# A nanobody against ribonuclease P protein

The target is the ribonuclease P protein component from Candidatus Woesebacteria.

Target sequence: MFARKFSIPRKEFTPIKKEGKLVQNNSFGALIRKREMLGNPRFSVVISNKVMKLSTHRNRIRRSFRDTLRRNWKKVDDGLDMIFLVKPGIEKLPVSEIMKEIEVFIDEKAYQKTSTKS

Starting nanobody, numbered sequentially along its chain: QVQLVETGGGSVQAGDSLTLSCAASERTDFVYTMGWYRQVPGKEREPVAALEIYGGDTNYADSVEGRFTISRDNAKNTMYLRMSSLKPEDTAVYYCAADLFDPNLRDPAYWGQGTQVTVSS

Folding the sequences together gives this model.
Amino acid sequence: MFARKFSIPRKEFTPIKKEGKLVQNNSFGALIRKREMLGNPRFSVVISNKVMKLSTHRNRIRRSFRDTLRRNWKKVDDGLDMIFLVKPGIEKLPVSEIMKEIEVFIDEKAYQKTSTKS
Amino acid sequence: QVQLVETGGGSVQAGDSLTLSCAASERTDFVYTMGWYRQVPGKEREPVAALEIYGGDTNYADSVEGRFTISRDNAKNTMYLRMSSLKPEDTAVYYCAADLFDPNLRDPAYWGQGTQVTVSS
Repeated sequence: MFARKFSIPRKEFTPIKKEGKLVQNNSFGALIRKREMLGNPRFSVVISNKVMKLSTHRNRIRRSFRDTLRRNWKKVDDGLDMIFLVKPGIEKLPVSEIMKEIEVFIDEKAYQKTSTKS
Repeated sequence: QVQLVETGGGSVQAGDSLTLSCAASERTDFVYTMGWYRQVPGKEREPVAALEIYGGDTNYADSVEGRFTISRDNAKNTMYLRMSSLKPEDTAVYYCAADLFDPNLRDPAYWGQGTQVTVSS
């Protein structure tokens, strides 16, 4: 679970589902929504029991996201909400590979702060 | 985003069968639930059937259970609704729908344009 200031409130899930842009790789997708009110980026991870039946696998995947996002949240633009959607098969990857995929996603596909205008 | 396109609608006689298809855009491997709603003019859309993509579990409205079958072709990213023993009260616009979270498809995130099904007495 993310610290409260980095967590998406449950009531926000429906607006994010309808307004957000879906971006994905082979292991997961993310719904990304820019809020009107800026502030820290916020995160949530969705893992359905139907996608991943073993709770130990789900907990390992949640921890991998939490640890990686805690280390990298400053790269994510202010005011973004990201709901990660886990796909079947991610549980077959070692934790180090899962964390690497999240880092690459943040660096290449998620918004990130820049020091200069383009 | 995800685009859903329905095909297979048409006019048939009571007792006939009809199969609807819903093709999804290339970017559909995120979807957890797909299904069908229908709408009679002047009424709200109502759920017909839902399929959980990764588990294969299905749900049907009481009015169609035993007569309609939802299925999916994973290779073609296409969902089907086989409607058997059609009745005049099945006349409606049928919508393909998809969602990211809810296995019961109560508030779908994505909708198709709809296809008309008309069942004559």

Every complex here is a computer model, and every binding outcome is a prediction drawn from those models.

## The loops near target Leu22 and Leu85

What happens if the binder takes R27T in CDR1 and Y110W in CDR3? Arg27 only grazes target Gln24, and Tyr110 grazes target Leu22 and Leu31. The mutant ranks about level with the starting design, which remains the running best. Thr27 still just reaches Gln24, Trp110 rests against Leu22, and binder Gln1 loses a hydrogen bond to the backbone of target Gly20. These peripheral changes may matter little, or may cancel.

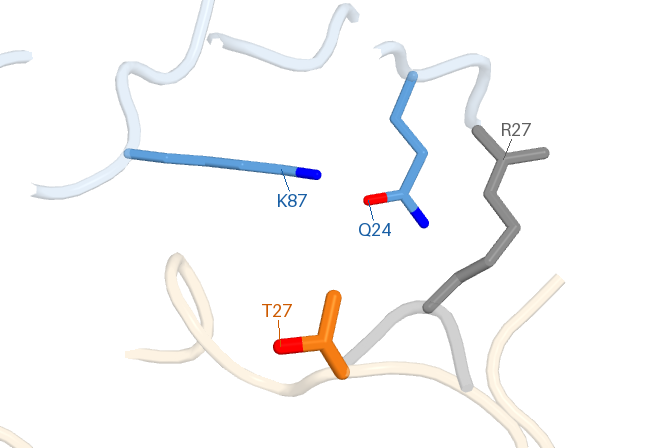
R27T near target Gln24 and Lys87, with the old binder laid onto the new pose, the old side chain gray, the new one orange and target residues blue. Dashes in these pictures mark polar contacts in a single prediction; only those that persist from model to model count as bonds in the text.

How about two phenylalanines, Y54F in CDR2 and L100F in CDR3? Tyr54 lies against target Val51 and Pro88, and Leu100 against target Leu31 and Leu85. This mutant ranks higher and becomes the running best. Both positions keep their partners, while Phe54 adds target Lys50 and Phe100 adds target Lys17. Lysine has a hydrocarbon stem on which a ring can rest, so broader nonpolar contact is a plausible reason, though either change could be responsible.

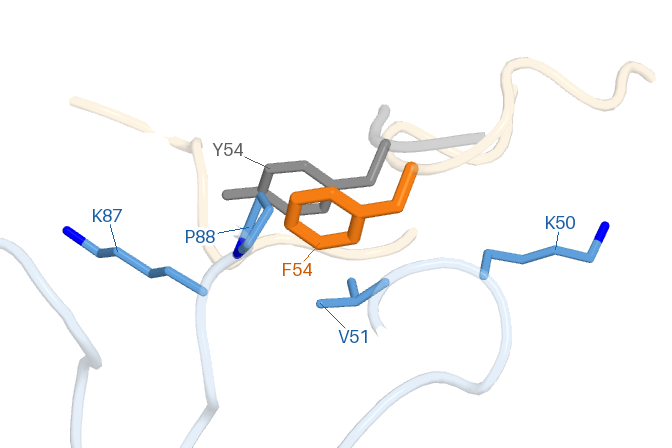
Y54F beside target Lys50, Val51, Lys87 and Pro88.

What do D29N and F30I do to CDR1? Asp29 forms a salt bridge with target Lys87, and Phe30 meets target Leu22, Gln24, Leu85 and Lys87. The pair ranks far higher, and both changes are carried forward. Asn29 stays against Lys87 without the salt bridge, and Ile30 adds target Gly29. Binder Gln1 also gains contact with target Lys21, and binder Tyr32 with target Lys50. A compact, branched residue may seat the loop better, but its effect cannot be separated from the removal of the charge.

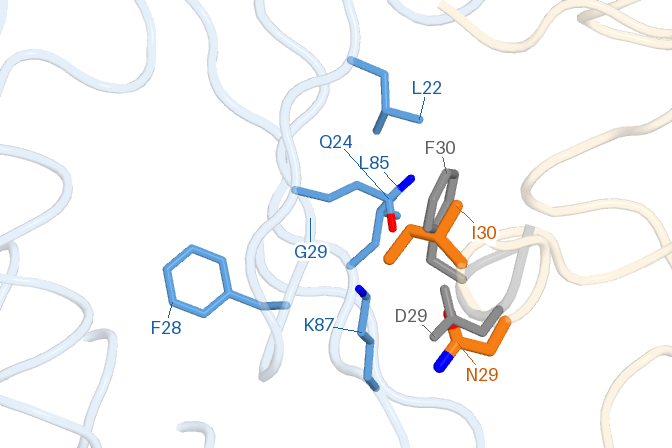
F30I and D29N among target Leu22, Gln24, Gly29, Leu85 and Lys87.

## Around target Ser48 and Lys50

Suppose R27T is paired with D57W in CDR2: which way does the ranking go? Arg27 now sits near the like charge of target Lys87, while Asp57 forms a salt bridge with target Lys50. The mutant falls far below the running best and is dropped. Thr27 skims target Gln24, and Trp57 finds no lasting partner. Since R27T appeared earlier in a mutant that held level, the lost salt bridge is the likelier cause.

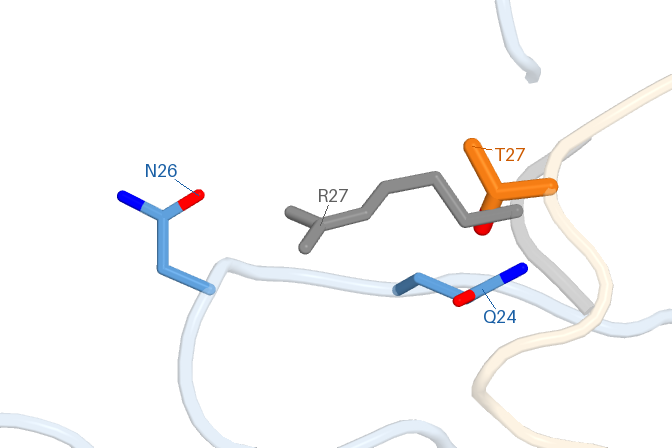
R27T with target Gln24 and Asn26.

What follows from E52I and F54G, both in CDR2? Glu52 makes another salt bridge to target Lys50, and Phe54 covers target Lys50, Val51 and Pro88. The result ranks lower, so neither is kept. Ile52 touches Lys50 but cannot pair with its charge, and Gly54 has no side chain to cover the patch. Both losses could contribute.

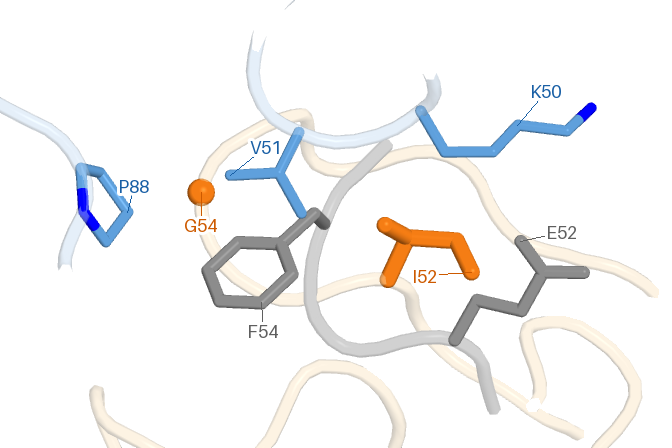
F54G and E52I facing target Lys50, Val51 and Pro88.

How does CDR1 respond to I30F with Y32E? Ile30 contacts target Leu22, Gln24, Gly29, Leu85 and Lys87, and Tyr32 leans on target Ser48 and Lys50. This mutant ranks lower, leaving the running best in place. Phe30 loses Gly29, and Glu32 only brushes Ser48, forming no salt bridge with Lys50. Perhaps the ring fits less well, or the acid is left without a partner. A new backbone hydrogen bond between binder Gln1 and target Leu22 evidently does not compensate.

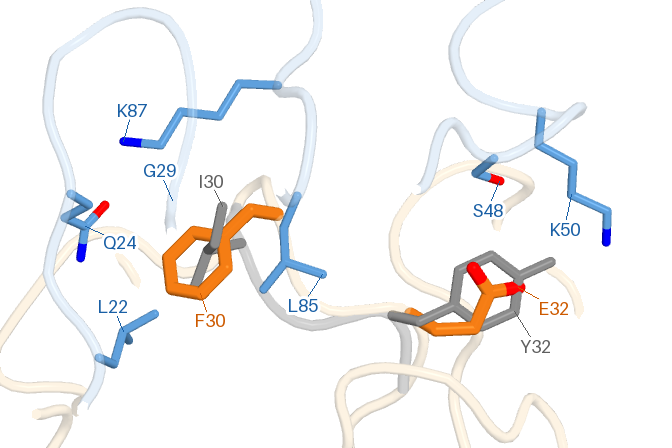
I30F and Y32E with target Leu22, Gln24, Ser48, Lys50, Leu85 and Lys87.

And what of Y32K alone, replacing that same tyrosine beside target Ser48 and Lys50? It ranks higher and becomes the running best. Lys32 makes only a glancing contact with Ser48, and binder Pro108 loses a backbone hydrogen bond to target Lys18. The gain belongs to this one change, yet the contacts do not explain it.

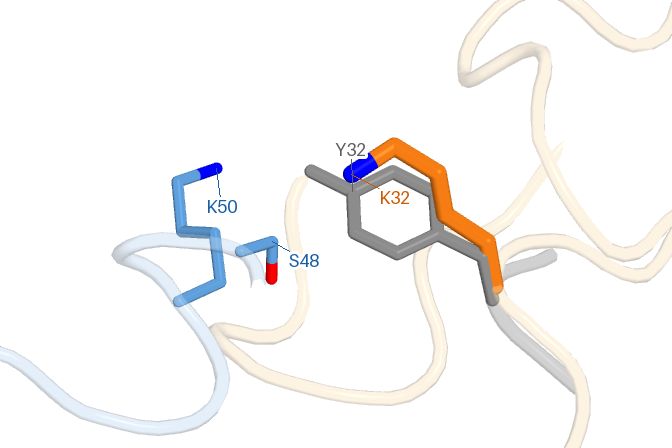
Y32K next to target Ser48 and Lys50.

## CDR3 and the neighboring loops

What does F100E do in CDR3, where Phe100 lies across target Lys17, Leu22, Leu31 and Leu85? The ranking drops far below the running best, and the change is discarded. The model cannot place this binder on the target with confidence, so there are no new contacts to read. Glutamate could in principle pair with Lys17, but burying a charge among leucines is probably too costly.

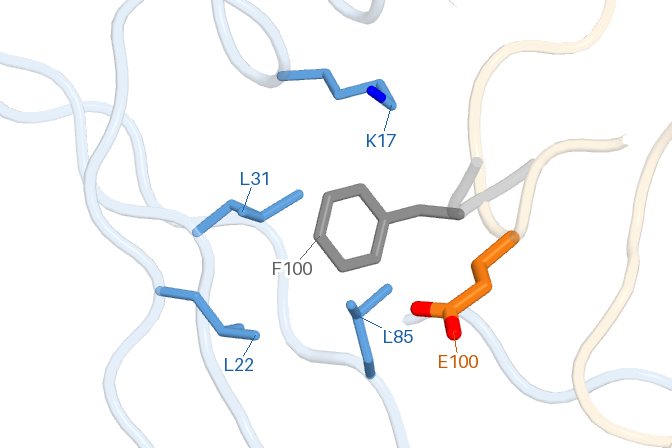
F100E with target Lys17, Leu22, Leu31 and Leu85.

Where does the binder stand with N29D and I30F, which restore its starting residues at those positions? Asn29 rests on target Lys87, and Ile30 on target Leu22, Gln24, Leu85 and Lys87. It ranks lower, and Asn29 and Ile30 stay. The restored residues touch the same partners, Asp29 forms no salt bridge here, and binder Arg27 gains contact with Lys87. The outcome agrees with the earlier swap in the opposite direction, although the contacts offer little explanation.

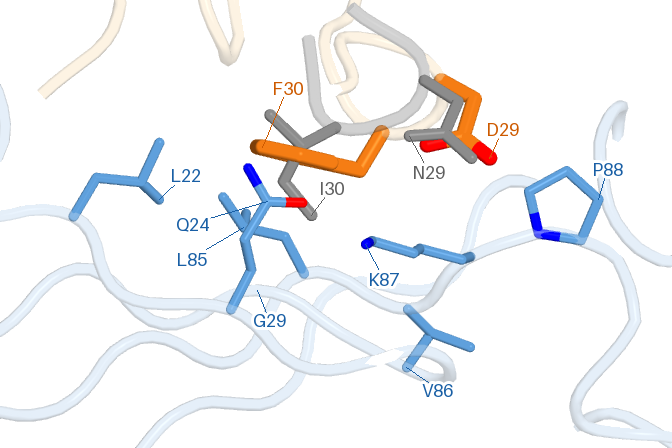
I30F and N29D near target Leu22, Gln24, Leu85 and Lys87.

What comes of combining D57E with F101G? Asp57 pairs with target Lys50, while Phe101 in CDR3 sits against target Phe13, Lys17 and Ile83. This mutant ranks far lower and is set aside. Its modelled position on the target is too uncertain to interpret. D57E preserves the charge, whereas F101G removes an entire ring from a largely nonpolar site, making it the stronger suspect.

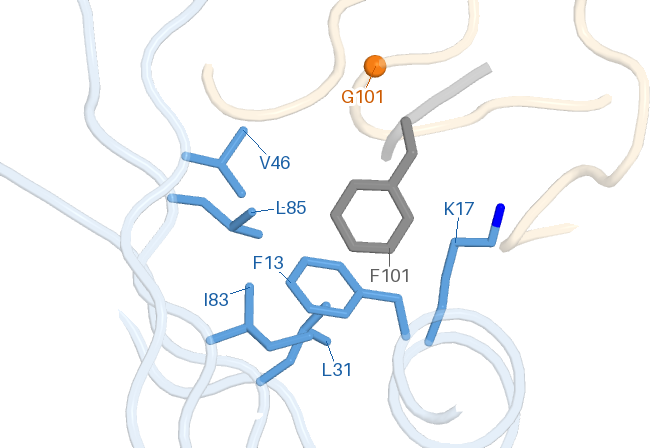
F101G among target Phe13, Lys17, Val46, Ile83 and Leu85.

How do the aromatic changes F54Y and Y110W fare? Phe54 covers target Lys50, Val51 and Pro88, and Tyr110 just reaches target Leu22. Together they rank lower, and the running best stands. Tyr54 loses Pro88, Trp110 only skims Leu22 and target Leu85, and binder Phe100 loses Leu22. The added hydroxyl may shift the ring at 54, or the tryptophan may disturb CDR3.

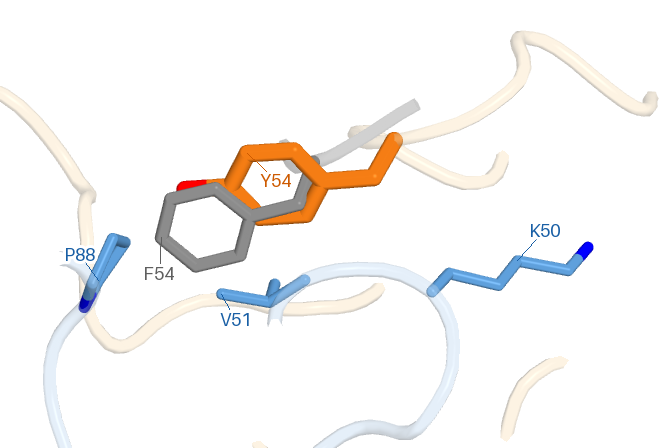
F54Y beside target Lys50, Val51 and Pro88.

## Facing the target's lysines

What happens with two aspartates, N29D and E52D? Asn29 touches target Lys87, and Glu52 forms its salt bridge with target Lys50. The mutant ranks lower and is not kept. Yet both aspartates form salt bridges with those lysines, and binder Pro108 regains its hydrogen bond to target Lys18, so the contacts do not account for the drop. An exposed salt bridge may gain little once the cost of displacing water is paid.

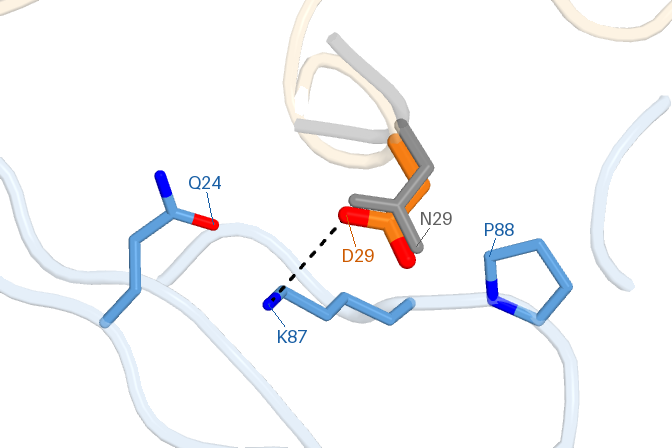
N29D with target Gln24, Lys87 and Pro88.

What about E52Q by itself, exchanging the acid that pairs with target Lys50 for an amide? It ranks lower, so Glu52 remains. Gln52 loses the salt bridge and hardly reaches the lysine. Because the two side chains are nearly the same size, the charge is probably what matters here.

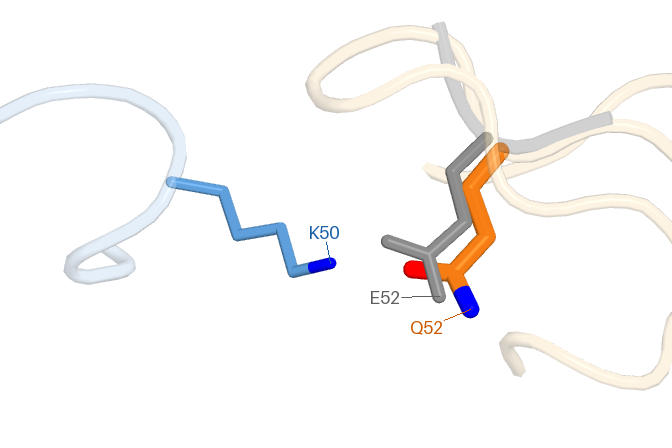
E52Q opposite target Lys50.

Where do I30V and F54H take the design? Ile30 meets target Leu22, Gln24, Leu85 and Lys87, and Phe54 meets target Lys50, Val51 and Pro88. They lift it higher in the ranking, making a new running best. Val30 and His54 keep all those partners, while binder Phe100 loses target Lys17. Valine preserves the branched shape and histidine the flat ring, but the contacts show neither why the pair gains nor which change matters.

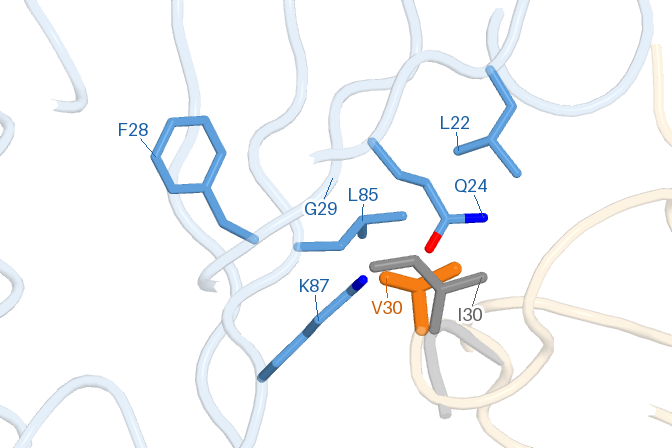
I30V among target Leu22, Gln24, Gly29, Leu85 and Lys87.

What is the effect of V30Y with E52R? Val30 lies against target Leu22, Gln24, Leu85 and Lys87, and Glu52 still pairs with target Lys50. This mutant ranks far lower and is dropped. Tyr30 keeps its neighbors and adds a hydrogen bond to Gln24, but Arg52 brings a positive charge close to Lys50. Turning attraction into repulsion probably costs much, and the bulky ring may add to it.

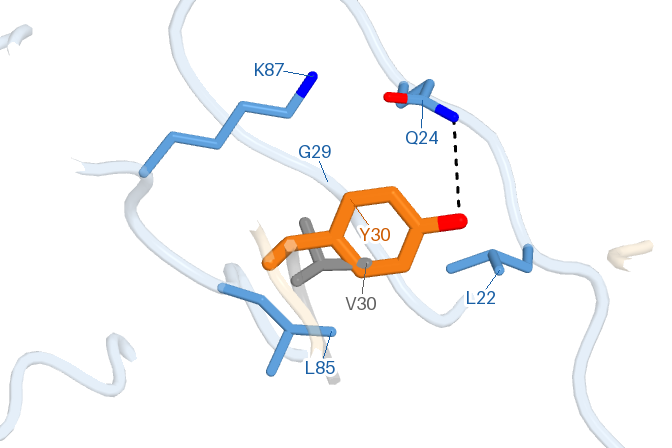
V30Y with target Leu22, Gln24, Leu85 and Lys87.

How does the binder take K32E together with F101L? Lys32 lightly touches target Ser48 and Lys50, and Phe101 sits against target Phe13, Lys17 and Ile83. It ranks far lower, and the running best is unchanged. Glu32 only grazes Ser48. Leu101 keeps Phe13 and reaches target Val46, but loses Lys17 and Ile83. Leucine may fill this site less well than a ring, though Glu32 also appeared in an earlier lower-ranking mutant and may share the blame.

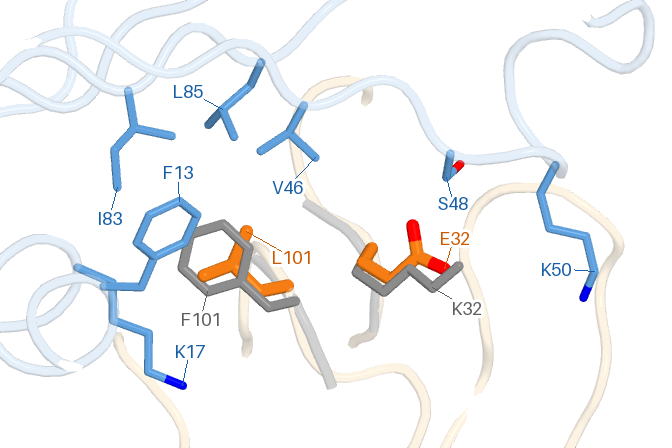
F101L and K32E with target Phe13, Lys17, Val46, Ser48, Lys50 and Ile83.

## What this target wants

The best design overall carries D29N, F30V, Y32K, Y54H and L100F. It ranks far higher than the start, and its interface is predicted with confidence.

Final sequence: QVQLVETGGGSVQAGDSLTLSCAASERTNVVKTMGWYRQVPGKEREPVAALEIHGGDTNYADSVEGRFTISRDNAKNTMYLRMSSLKPEDTAVYYCAADFFDPNLRDPAYWGQGTQVTVSS

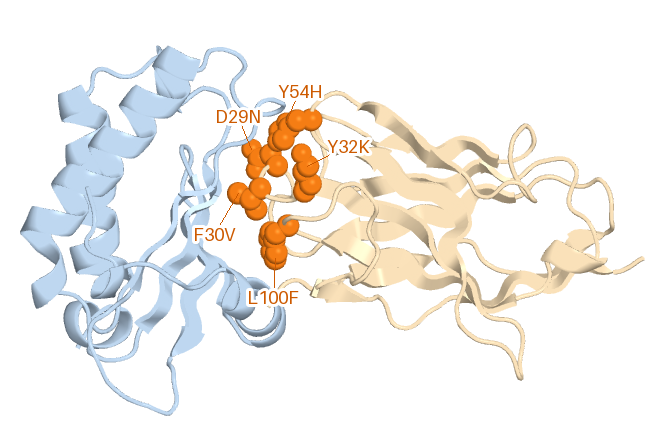
The whole final complex, with the target pale blue, the binder pale orange and side chains that differ from the start as orange spheres.

The predictions favor two aromatic residues in CDR3: Phe100 on target Leu22, Leu31 and Leu85, and Phe101 on target Phe13, Lys17 and Ile83. Beside them, binder Asp99 and Asp107 form salt bridges with target Lys17 and Lys18, though neither was varied.

In CDR2, they favor Glu52 and Asp57 facing target Lys50, with histidine or phenylalanine at 54 over target Val51 and Pro88. In CDR1, they favor neutral Asn29 against target Lys87 and a compact, branched residue at 30, although these were never changed singly. Lysine at 32 outranks tyrosine for reasons that remain unclear.

The predictions argue against an acid at binder position 100 and against losing the charge at 52, each tested alone. Paired changes also warn against shrinking 101, tryptophan at 57, glycine at 54, a ring at 30, and acids at 29 or 32. The target's many lysines do not make every added acid an improvement.